The binder, a nanobody, covers a surface of strands, bordered by loops and short helical stretches, on an outer-membrane lipoprotein carrier protein from Betaproteobacteria. Nothing here is measured: every structure and outcome is a computed prediction.

Target: MKLKFQILCICVAWLGHASLAFAQSNADAIESLRQFLLLTNSGRAQFTQVVSSPAKAGQTPRLKTSSGTFEFQKPQQFRFAYQKPFVQTIVADGQSLWLYDADLNQVTVRKQSQMLGQTPAALIASSGDLKALQAEFNLAADPDAEGLHWVRATPKQSDGAVQWLRVGLTAANAASQNVPVLSALEIVDGLGQTSRLNFQKFEVNVKLTSDTFQFKVPTGAQVIRP

Starting nanobody: DVQLQESGGGLVQAGGSLRLSCAASGSTFRIHTMGWWRQAPGKEREFVARIFRGGDSQLADSVKGRFTISIDSAENTLALQMNRLKPEDTAVYYCFAWGIIEYWGQGTQVTVSS

Here is the predicted structure of the unmutated complex.
Amino acid sequence: MKLKFQILCICVAWLGHASLAFAQSNADAIESLRQFLLLTNSGRAQFTQVVSSPAKAGQTPRLKTSSGTFEFQKPQQFRFAYQKPFVQTIVADGQSLWLYDADLNQVTVRKQSQMLGQTPAALIASSGDLKALQAEFNLAADPDAEGLHWVRATPKQSDGAVQWLRVGLTAANAASQNVPVLSALEIVDGLGQTSRLNFQKFEVNVKLTSDTFQFKVPTGAQVIRP
Amino acid sequence: DVQLQESGGGLVQAGGSLRLSCAASGSTFRIHTMGWWRQAPGKEREFVARIFRGGDSQLADSVKGRFTISIDSAENTLALQMNRLKPEDTAVYYCFAWGIIEYWGQGTQVTVSS
């Protein structure tokens, strides 16, 4: 009786070691996100973005590529500066969200609080901590992939704009000041269209000037407040 | 949730006209600009035209003077009037919208026979 329980416990321990490896990998993903949010108050990165639409059977997905720079500073400030193929800028100053199209010289201004879920990458990066993020999302670890720890976030209350998203983090190392680095973001909308961002040259806790998140309306630009 | 639905594609003889439409539905307040891209067989997707809600627009050089882009007064339907069509205009035409995230339609086929 006791030896059979010990053998069963050993088999459970072997399965438990495999489950602990998955659970430790899962705990590493959520812990990596927690550490990124806790230890990072500002950041700067380059990004590439690929938007992929669902394909009909037997067809390849259709892809659209763009690139630019991303900057954030807690609380609630971020900047996306798209540089290719078009110059487009998204700035959150903590109160307002500014959307600028350089070729059209046109600006749209919206209340930042009304745009919840509109910039999931920026909301994740500029959130105060894991609890603040968990107030808006259900978080779960996905399996490690692409050399990254993945956390899946599902909006608790959604208007259908975002079905779910995943955050990919690299492990902390000396080059990242011992902070896990936001490396990838994957967003799936209500129709199954995916947007994949890959971040490069991520610099944590950089000194950013206050001007970085103050959108200055360009000369001759029209401003629309919908 | 923003949904884009194209219509108006089809087969037309060279020199003819087509009008493409793109209906945007859902949370359209998220849209900053709308436009059209196209993809010919074996080619990369290329820009055609885009418009801001205030009416300012940009067209690719290859379609200037032949194509007109507009948004109706409700700002929920984008139109592309295509005149003097050439066989080189044969492509799948995709509606897109840009705001905080990008939205793409599934495309509509335009075929211009010589």
């Amino acid at each position: 009786m006791k030896l059979k329980f010990q053998i069963l416990c050993i088999c459970v321990a072997w399965l438990g070691h495999a489950s602990l490896a998955f659970a430790q990998s899962n705990a590493d993903a959520i812990e990596s996100l927690r550490q990124f949010l806790l230890l990072t108050n500002s950041g700067r990165a380059q990004f590439t973005q690929v938007v992929s639409s669902p394909a009909k059977a037997g067809q390849t997905p259709r892809l659209k590529t763009s690139s630019g720079t991303f900057e954030f500073q807690k609380p609630q400030q971020f900047r996306f500066a798209y540089q290719k193929p078009f110059v487009q800028t998204i700035v959150a100053d903590g109160q307002s969200l500014w959307l600028y199209d350089a070729d059209l010289n046109q600006v749209t201004v919206r209340k930042q609080s009304q745009m919840l879920g509109q910039t999931p990458a920026a909301l994740i990066a500029s959130s105060g901590d894991l609890k603040a993020l968990q107030a808006e999302f259900n978080l779960a670890a996905d399996p490690d992939a692409e050399g990254l720890h993945w956390v899946r976030a599902t909006p608790k209350q959604s208007d259908g704009a975002v079905q779910w998203l995943r955050v990919g983090l690299t492990a902390a190392n000396a080059a990242s000041q011992n902070v896990p680095v936001l490396s990838a973001l994957e967003i799936v909308d209500g129709l199954g269209q995916t947007s994949r961002l890959n971040f490069q040259k991520f610099e944590v806790n950089v000194k950013l000037t206050s001007d970085t998140f103050q959108f200055k309306v360009p000369t001759g630009a029209q401003v629309i407040r919908p | 949730d923003v949904q884009l639905q194209e219509s108006g594609g089809g087969l037309v003889q060279a020199g003819g006209s087509l009008r493409l439409s793109c209906a945007a539905s859902g949370s359209t307040f998220r849209i900053h600009t709308m436009g059209w891209w196209r993809q010919a067989p074996g080619k990369e997707r290329e820009f055609v035209a885009r418009i801001f809600r205030g009416g300012d627009s940009q067209l690719a050089d290859s379609v200037k003077g032949r194509f007109t882009i507009s948004i109706d007064s409700a700002e929920n339907t984008l139109a592309l009037q295509m005149n003097r069509l050439k066989p080189e205009d044969t492509a799948v035409y995709y509606c897109f919208a840009w705001g905080i995230i990008e939205y793409w339609g599934q495309g509509t086929q335009v075929t211009v026979s010589s």

Numbering is sequential along each chain, with no antibody scheme. Mutations are always in the binder, and each variant is compared with the baseline, the best design so far.

## Variant 1

Is W98T predicted to make a better or a worse binder?

Result: A much worse one. Trp98 in CDR3 lies against the target's strand residues Gln88 and Ile90. With threonine, the nanobody cannot be placed reliably, which suggests that a small side chain leaves too much of this patch uncovered.

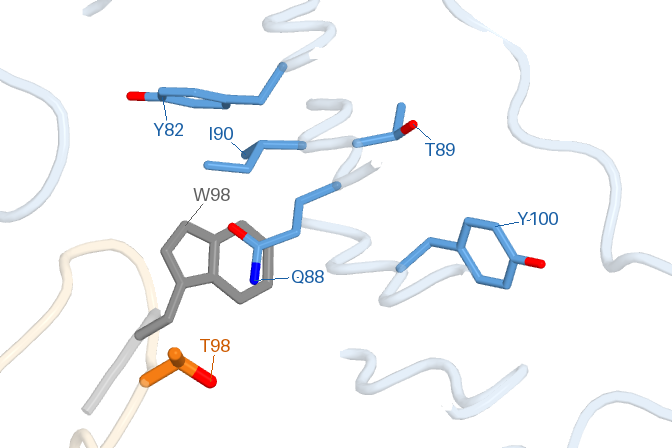
W98T beside target Gln88, Ile90 and Tyr100, with the old side chain gray, the new one orange and target residues blue. Throughout, dashed lines are the polar contacts of just the one model drawn; a bond that most other predictions lack is treated as absent in the text.

## Variant 2

How would you describe the predicted impact of I100S on binding?

Result: Strongly negative, most likely. Ile100 in CDR3 nestles among the target's Leu97, Met115, Gln118 and Thr119. Small, polar serine probably cannot fill this partly greasy site, and no dependable pose emerges.

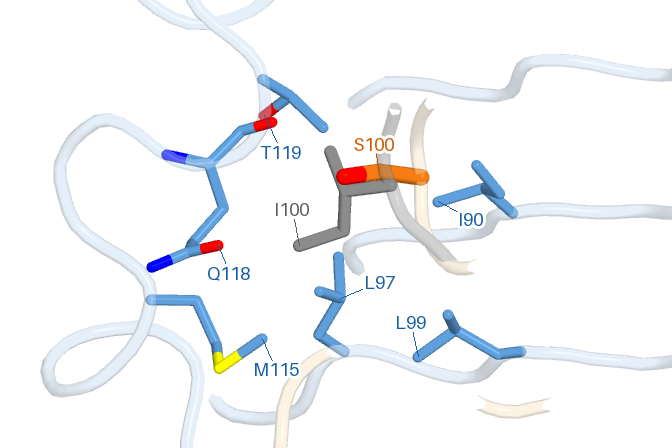
I100S, overlaid on the baseline pose, near target Leu97, Met115 and Thr119.

## Variant 3

Say we introduce R30V and E102H. Is the forecast a gain, a loss or no real change?

Result: A large loss. Arg30 in CDR1 hydrogen-bonds to target Gln118 and pairs with target Asp159, while Glu102 in CDR3 forms a salt bridge with target Lys64. Both charges disappear and the pose becomes uncertain, but either mutation could be responsible.

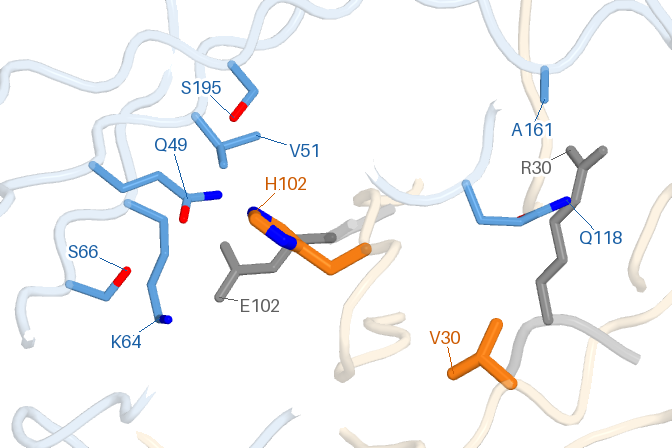
E102H and R30V, overlaid on the baseline pose, with target Lys64 and Gln118.

## Variant 4

How is a binder with S27A and S57T expected to compare with the baseline?

Result: It probably underperforms. Ser27 in CDR1 only grazes target Asp159, and Ser57 in CDR2 only brushes target Leu104. Such marginal contacts do not explain why these mild mutations leave no trustworthy pose.

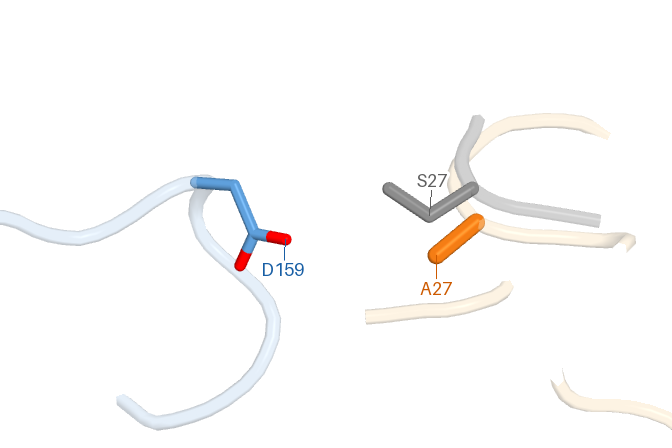
S27A, overlaid on the baseline pose, near target Asp159.

## Variant 5

Do S27F and G99R together help or harm predicted binding?

Result: They harm it badly. Ser27 is peripheral, while Gly99 in CDR3 lightly touches the target's Ile90 and Leu99. A long, charged arginine may fit poorly by these hydrophobic residues, but the pose is unresolved and Phe27 could also contribute.

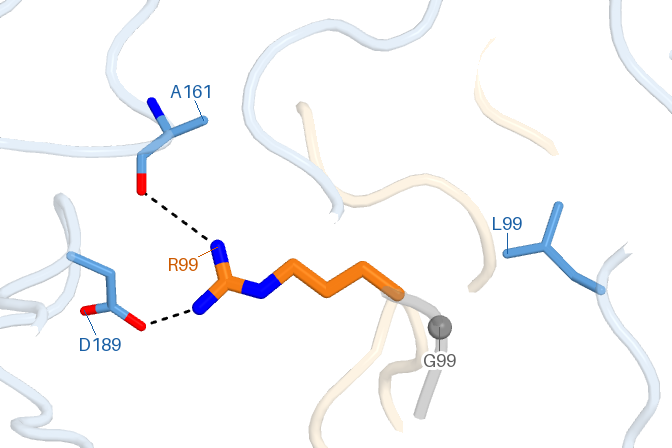
G99R with target Leu99, Ala161 and Asp189.

## Variant 6

Should D56V with I101L give a better or a worse binder in the model?

Result: A much better one, and both mutations enter the baseline. In CDR2, Asp56 hydrogen-bonds to target Gln106, whereas Val56 packs against both Gln106 and Leu104. Valine plausibly suits that leucine and removes a negative charge from near the target's acidic Asp101 and Asp103.

In CDR3, Ile101 skims target Gln118, and Leu101 adds faint contacts with Pro120 and Ile187. Elsewhere, binder His32 gains a hydrogen bond to the backbone of target Gln106, while binder Arg30 loses its bond to Gln118. The credit cannot be divided between the mutations.

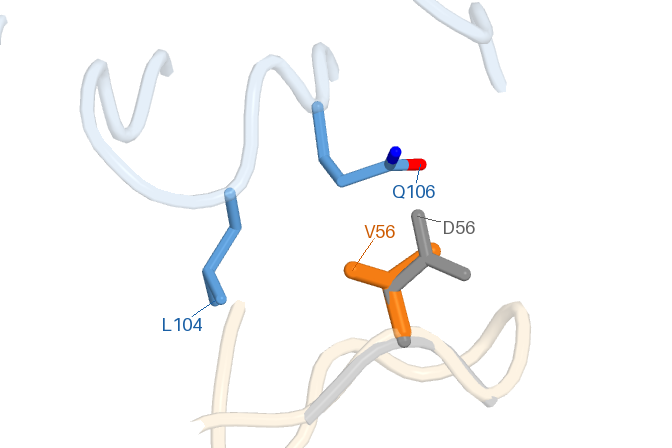
D56V beside target Leu104 and Gln106.

## Variant 7

What is the expected impact of R30W with G99I?

Result: Most likely very negative. Arg30 now rests on the target's helical Met115, and Gly99 still sits by target Ile90 and Leu99. No convincing pose remains. Both tested replacements of Gly99 add bulk, hinting at limited room, though neither comes alone.

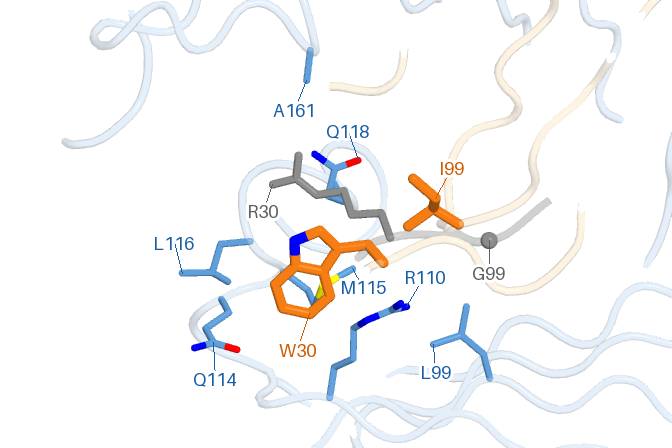
R30W and G99I with target Leu99, Met115 and Gln118.

## Variant 8

Suppose we make R50K. Does the model show a gain, a loss or no real change?

Result: A gain, and Lys50 joins the baseline. Arg50 in CDR2 touches target Phe86 and forms salt bridges with target Asp101 and Asp103. Lysine keeps all of this and also packs against Asp103 and Leu104. Its slimmer tip may fit this acidic patch more closely.

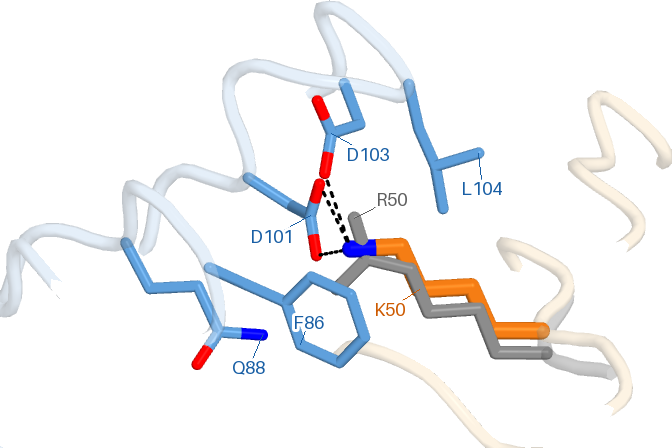
R50K with target Phe86, Asp101, Asp103 and Leu104.

## Variant 9

How should R30N with E102R fare against the baseline?

Result: It is predicted to fall far short. Arg30's contact with target Met115 goes, and Asn30 finds no lasting partner. Glu102 pairs with target Lys64, but Arg102 pairs with target Asp101 and Asp103 in a different pose. Reversing the charge plausibly drives the nanobody away from the lysine, although Asn30 may contribute.

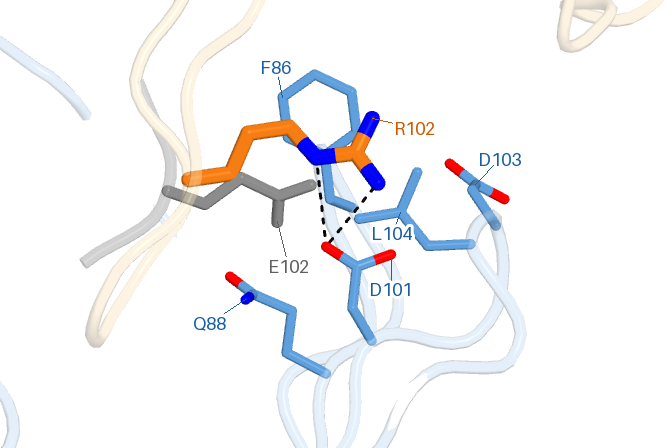
E102R near target Phe86, Asp101 and Asp103, with the baseline binder overlaid on the new pose.

## Variant 10

Are G54N and I100L expected to help or harm binding?

Result: They help, and both are carried forward. Gly54 in CDR2 has no stable contact, whereas the amide of Asn54 hydrogen-bonds to the target's Gln106 and Gln222. Leu100 keeps Ile100's contacts with target Met115 and Thr119, trading the strand residues Leu97 and Leu99 for helical Leu116. Binder Trp98 also reaches target Tyr82. Either the added hydrogen bonds or the repacking could account for the improvement.

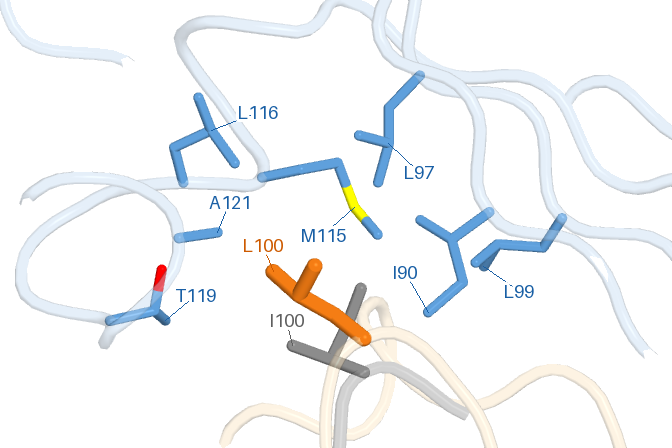
I100L among target Leu97, Leu99, Met115, Leu116 and Thr119.

## Variant 11

Do W98F and E102R make the predicted binder better or worse?

Result: Far worse. In the baseline, Trp98 covers the target's Tyr82, Gln88, Ile90 and Tyr100 and hydrogen-bonds to Gln88, while Glu102 engages target Gln49 and Lys64. The variant docks differently, with Phe98 on target Leu99 and Asp101, and Arg102 again at the aspartate pair. The recurring shift casts suspicion on Arg102.

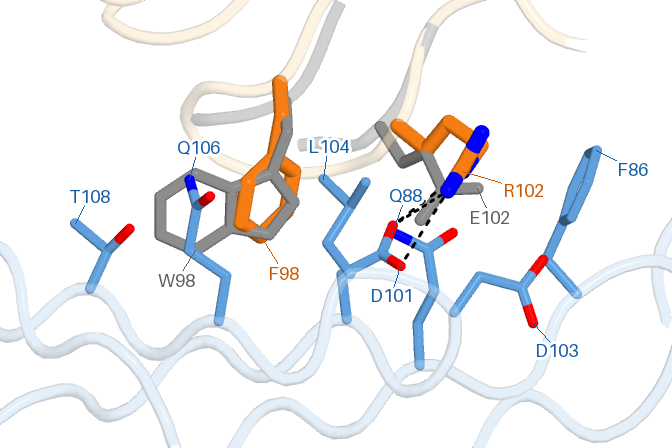
W98F and E102R near target Phe86, Asp101 and Asp103, with the baseline binder overlaid on the new pose.

## Variant 12

What effect on binding would you expect from F52H?

Result: A negative one, most likely. Phe52 in CDR2 lies against target Gln106 and Ile224. Histidine keeps both contacts and adds a hydrogen bond to target Thr108, but binder His32, Lys50 and Trp98 each lose a packing contact. The larger, nonpolar ring seems to be worth more here than the extra bond.

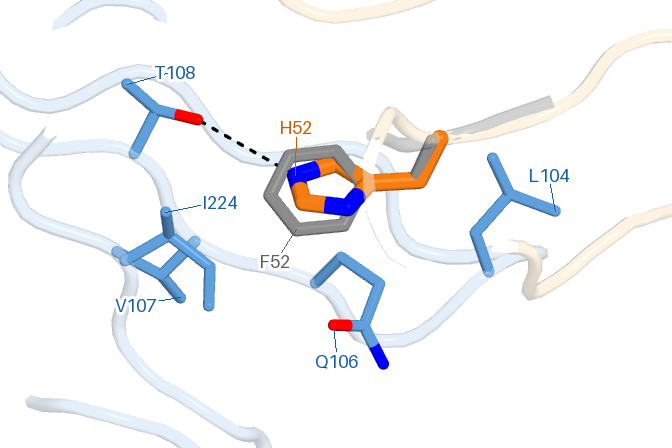
F52H with target Gln106, Thr108 and Ile224.

## Variant 13

Say we combine F52H with W98F. Is a gain, a loss or no real change predicted?

Result: A loss. His52 again adds a bond to target Thr108. Phe98 stays on target Tyr82, Gln88 and Ile90, but loses Tyr100 and, lacking a ring NH, the hydrogen bond to Gln88. Since F52H is unfavorable alone, the cost of W98F is unclear. Phe98 can evidently occupy the usual site, which further implicates Arg102 in variant 11.

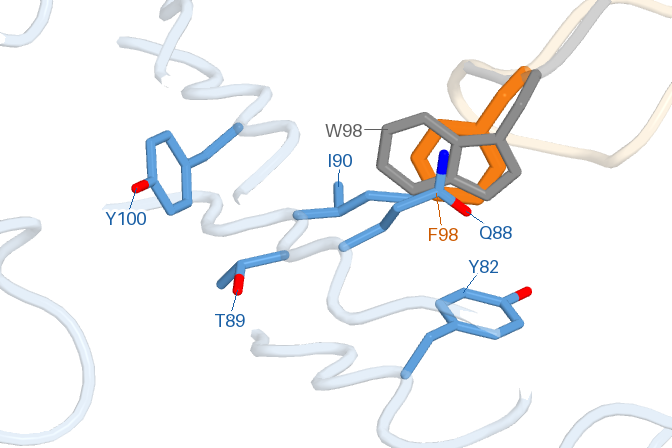
W98F with target Tyr82, Gln88, Ile90 and Tyr100.

## Variant 14

How does Q58K with E102R compare with the baseline in the model?

Result: It probably underperforms by a wide margin. Gln58 in CDR2 touches target Asp103, but Lys58 holds no steady contact despite its complementary charge. Arg102 abandons Glu102's partners, target Gln49 and Lys64, for Phe86, Gln88 and Asp101. The pose changes with Arg102 whatever accompanies it, making charge reversal the likeliest cause.

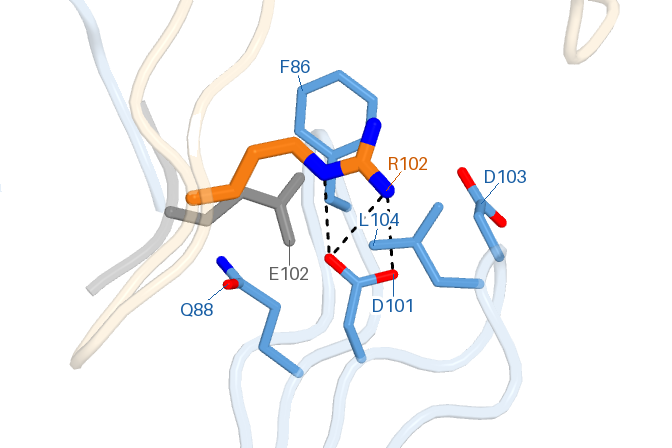
E102R near target Phe86, Gln88 and Asp101, with the baseline binder overlaid on the new pose.

## Variant 15

Would F29K with L100F help or harm modelled binding?

Result: Harm it. Lys29 in CDR1 retains Phe29's backbone hydrogen bond to target Arg110, but loses the packing on Met115 and brings a positive charge near that arginine. Phe100 keeps target Thr119 while exchanging Leu100's contacts with Met115 and Leu116 for Phe78 and Ile90. Both mutations give up contact with the helix, a plausible shared cost.

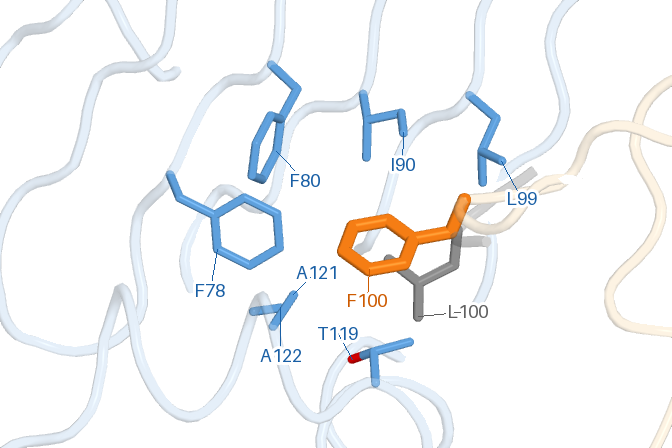
L100F among target Phe78, Ile90 and Thr119.

## What the predictions favor

The best design is variant 10, which carries R50K, G54N, D56V, I100L and I101L. It has a confidently modelled interface and is predicted to bind far better than the starting nanobody.

Final nanobody: DVQLQESGGGLVQAGGSLRLSCAASGSTFRIHTMGWWRQAPGKEREFVAKIFRNGVSQLADSVKGRFTISIDSAENTLALQMNRLKPEDTAVYYCFAWGLLEYWGQGTQVTVSS

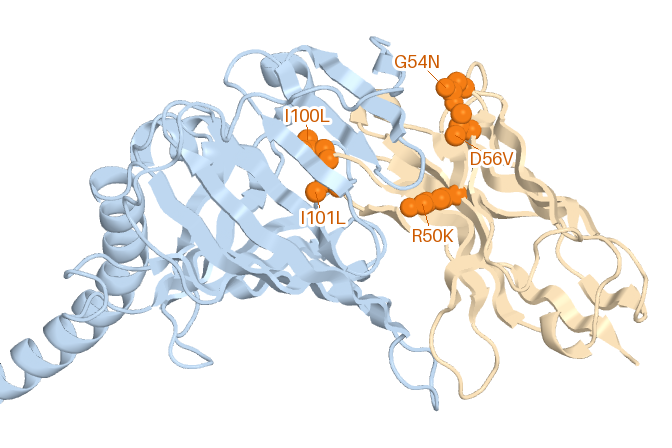
The final complex, with the target pale blue, the binder pale orange and side chains that differ from the start as orange spheres.

In CDR3, the predictions favor tryptophan at 98 over the target's Tyr82, Gln88, Ile90 and Tyr100, a medium aliphatic residue at 100 against target Met115 and Leu116, and glutamate at 102 opposite target Lys64. In CDR2, they favor lysine at 50 for the target's aspartate pair and phenylalanine at 52 against target Ile224. Polar Asn54 and nonpolar Val56 around target Gln106 also look suitable, as does Leu101 in CDR3, though each arrives with another mutation. In CDR1, binder Phe29 and Arg30 rest on target Met115, and His32, never varied, hydrogen-bonds to target Gln106 and Thr108.

The predictions argue against small polar residues at binder positions 98 and 100 and histidine at 52. On evidence from paired mutations only, they also disfavor arginine at 102, bulk at 99, and changes that surrender contact with the target's Met115 helix.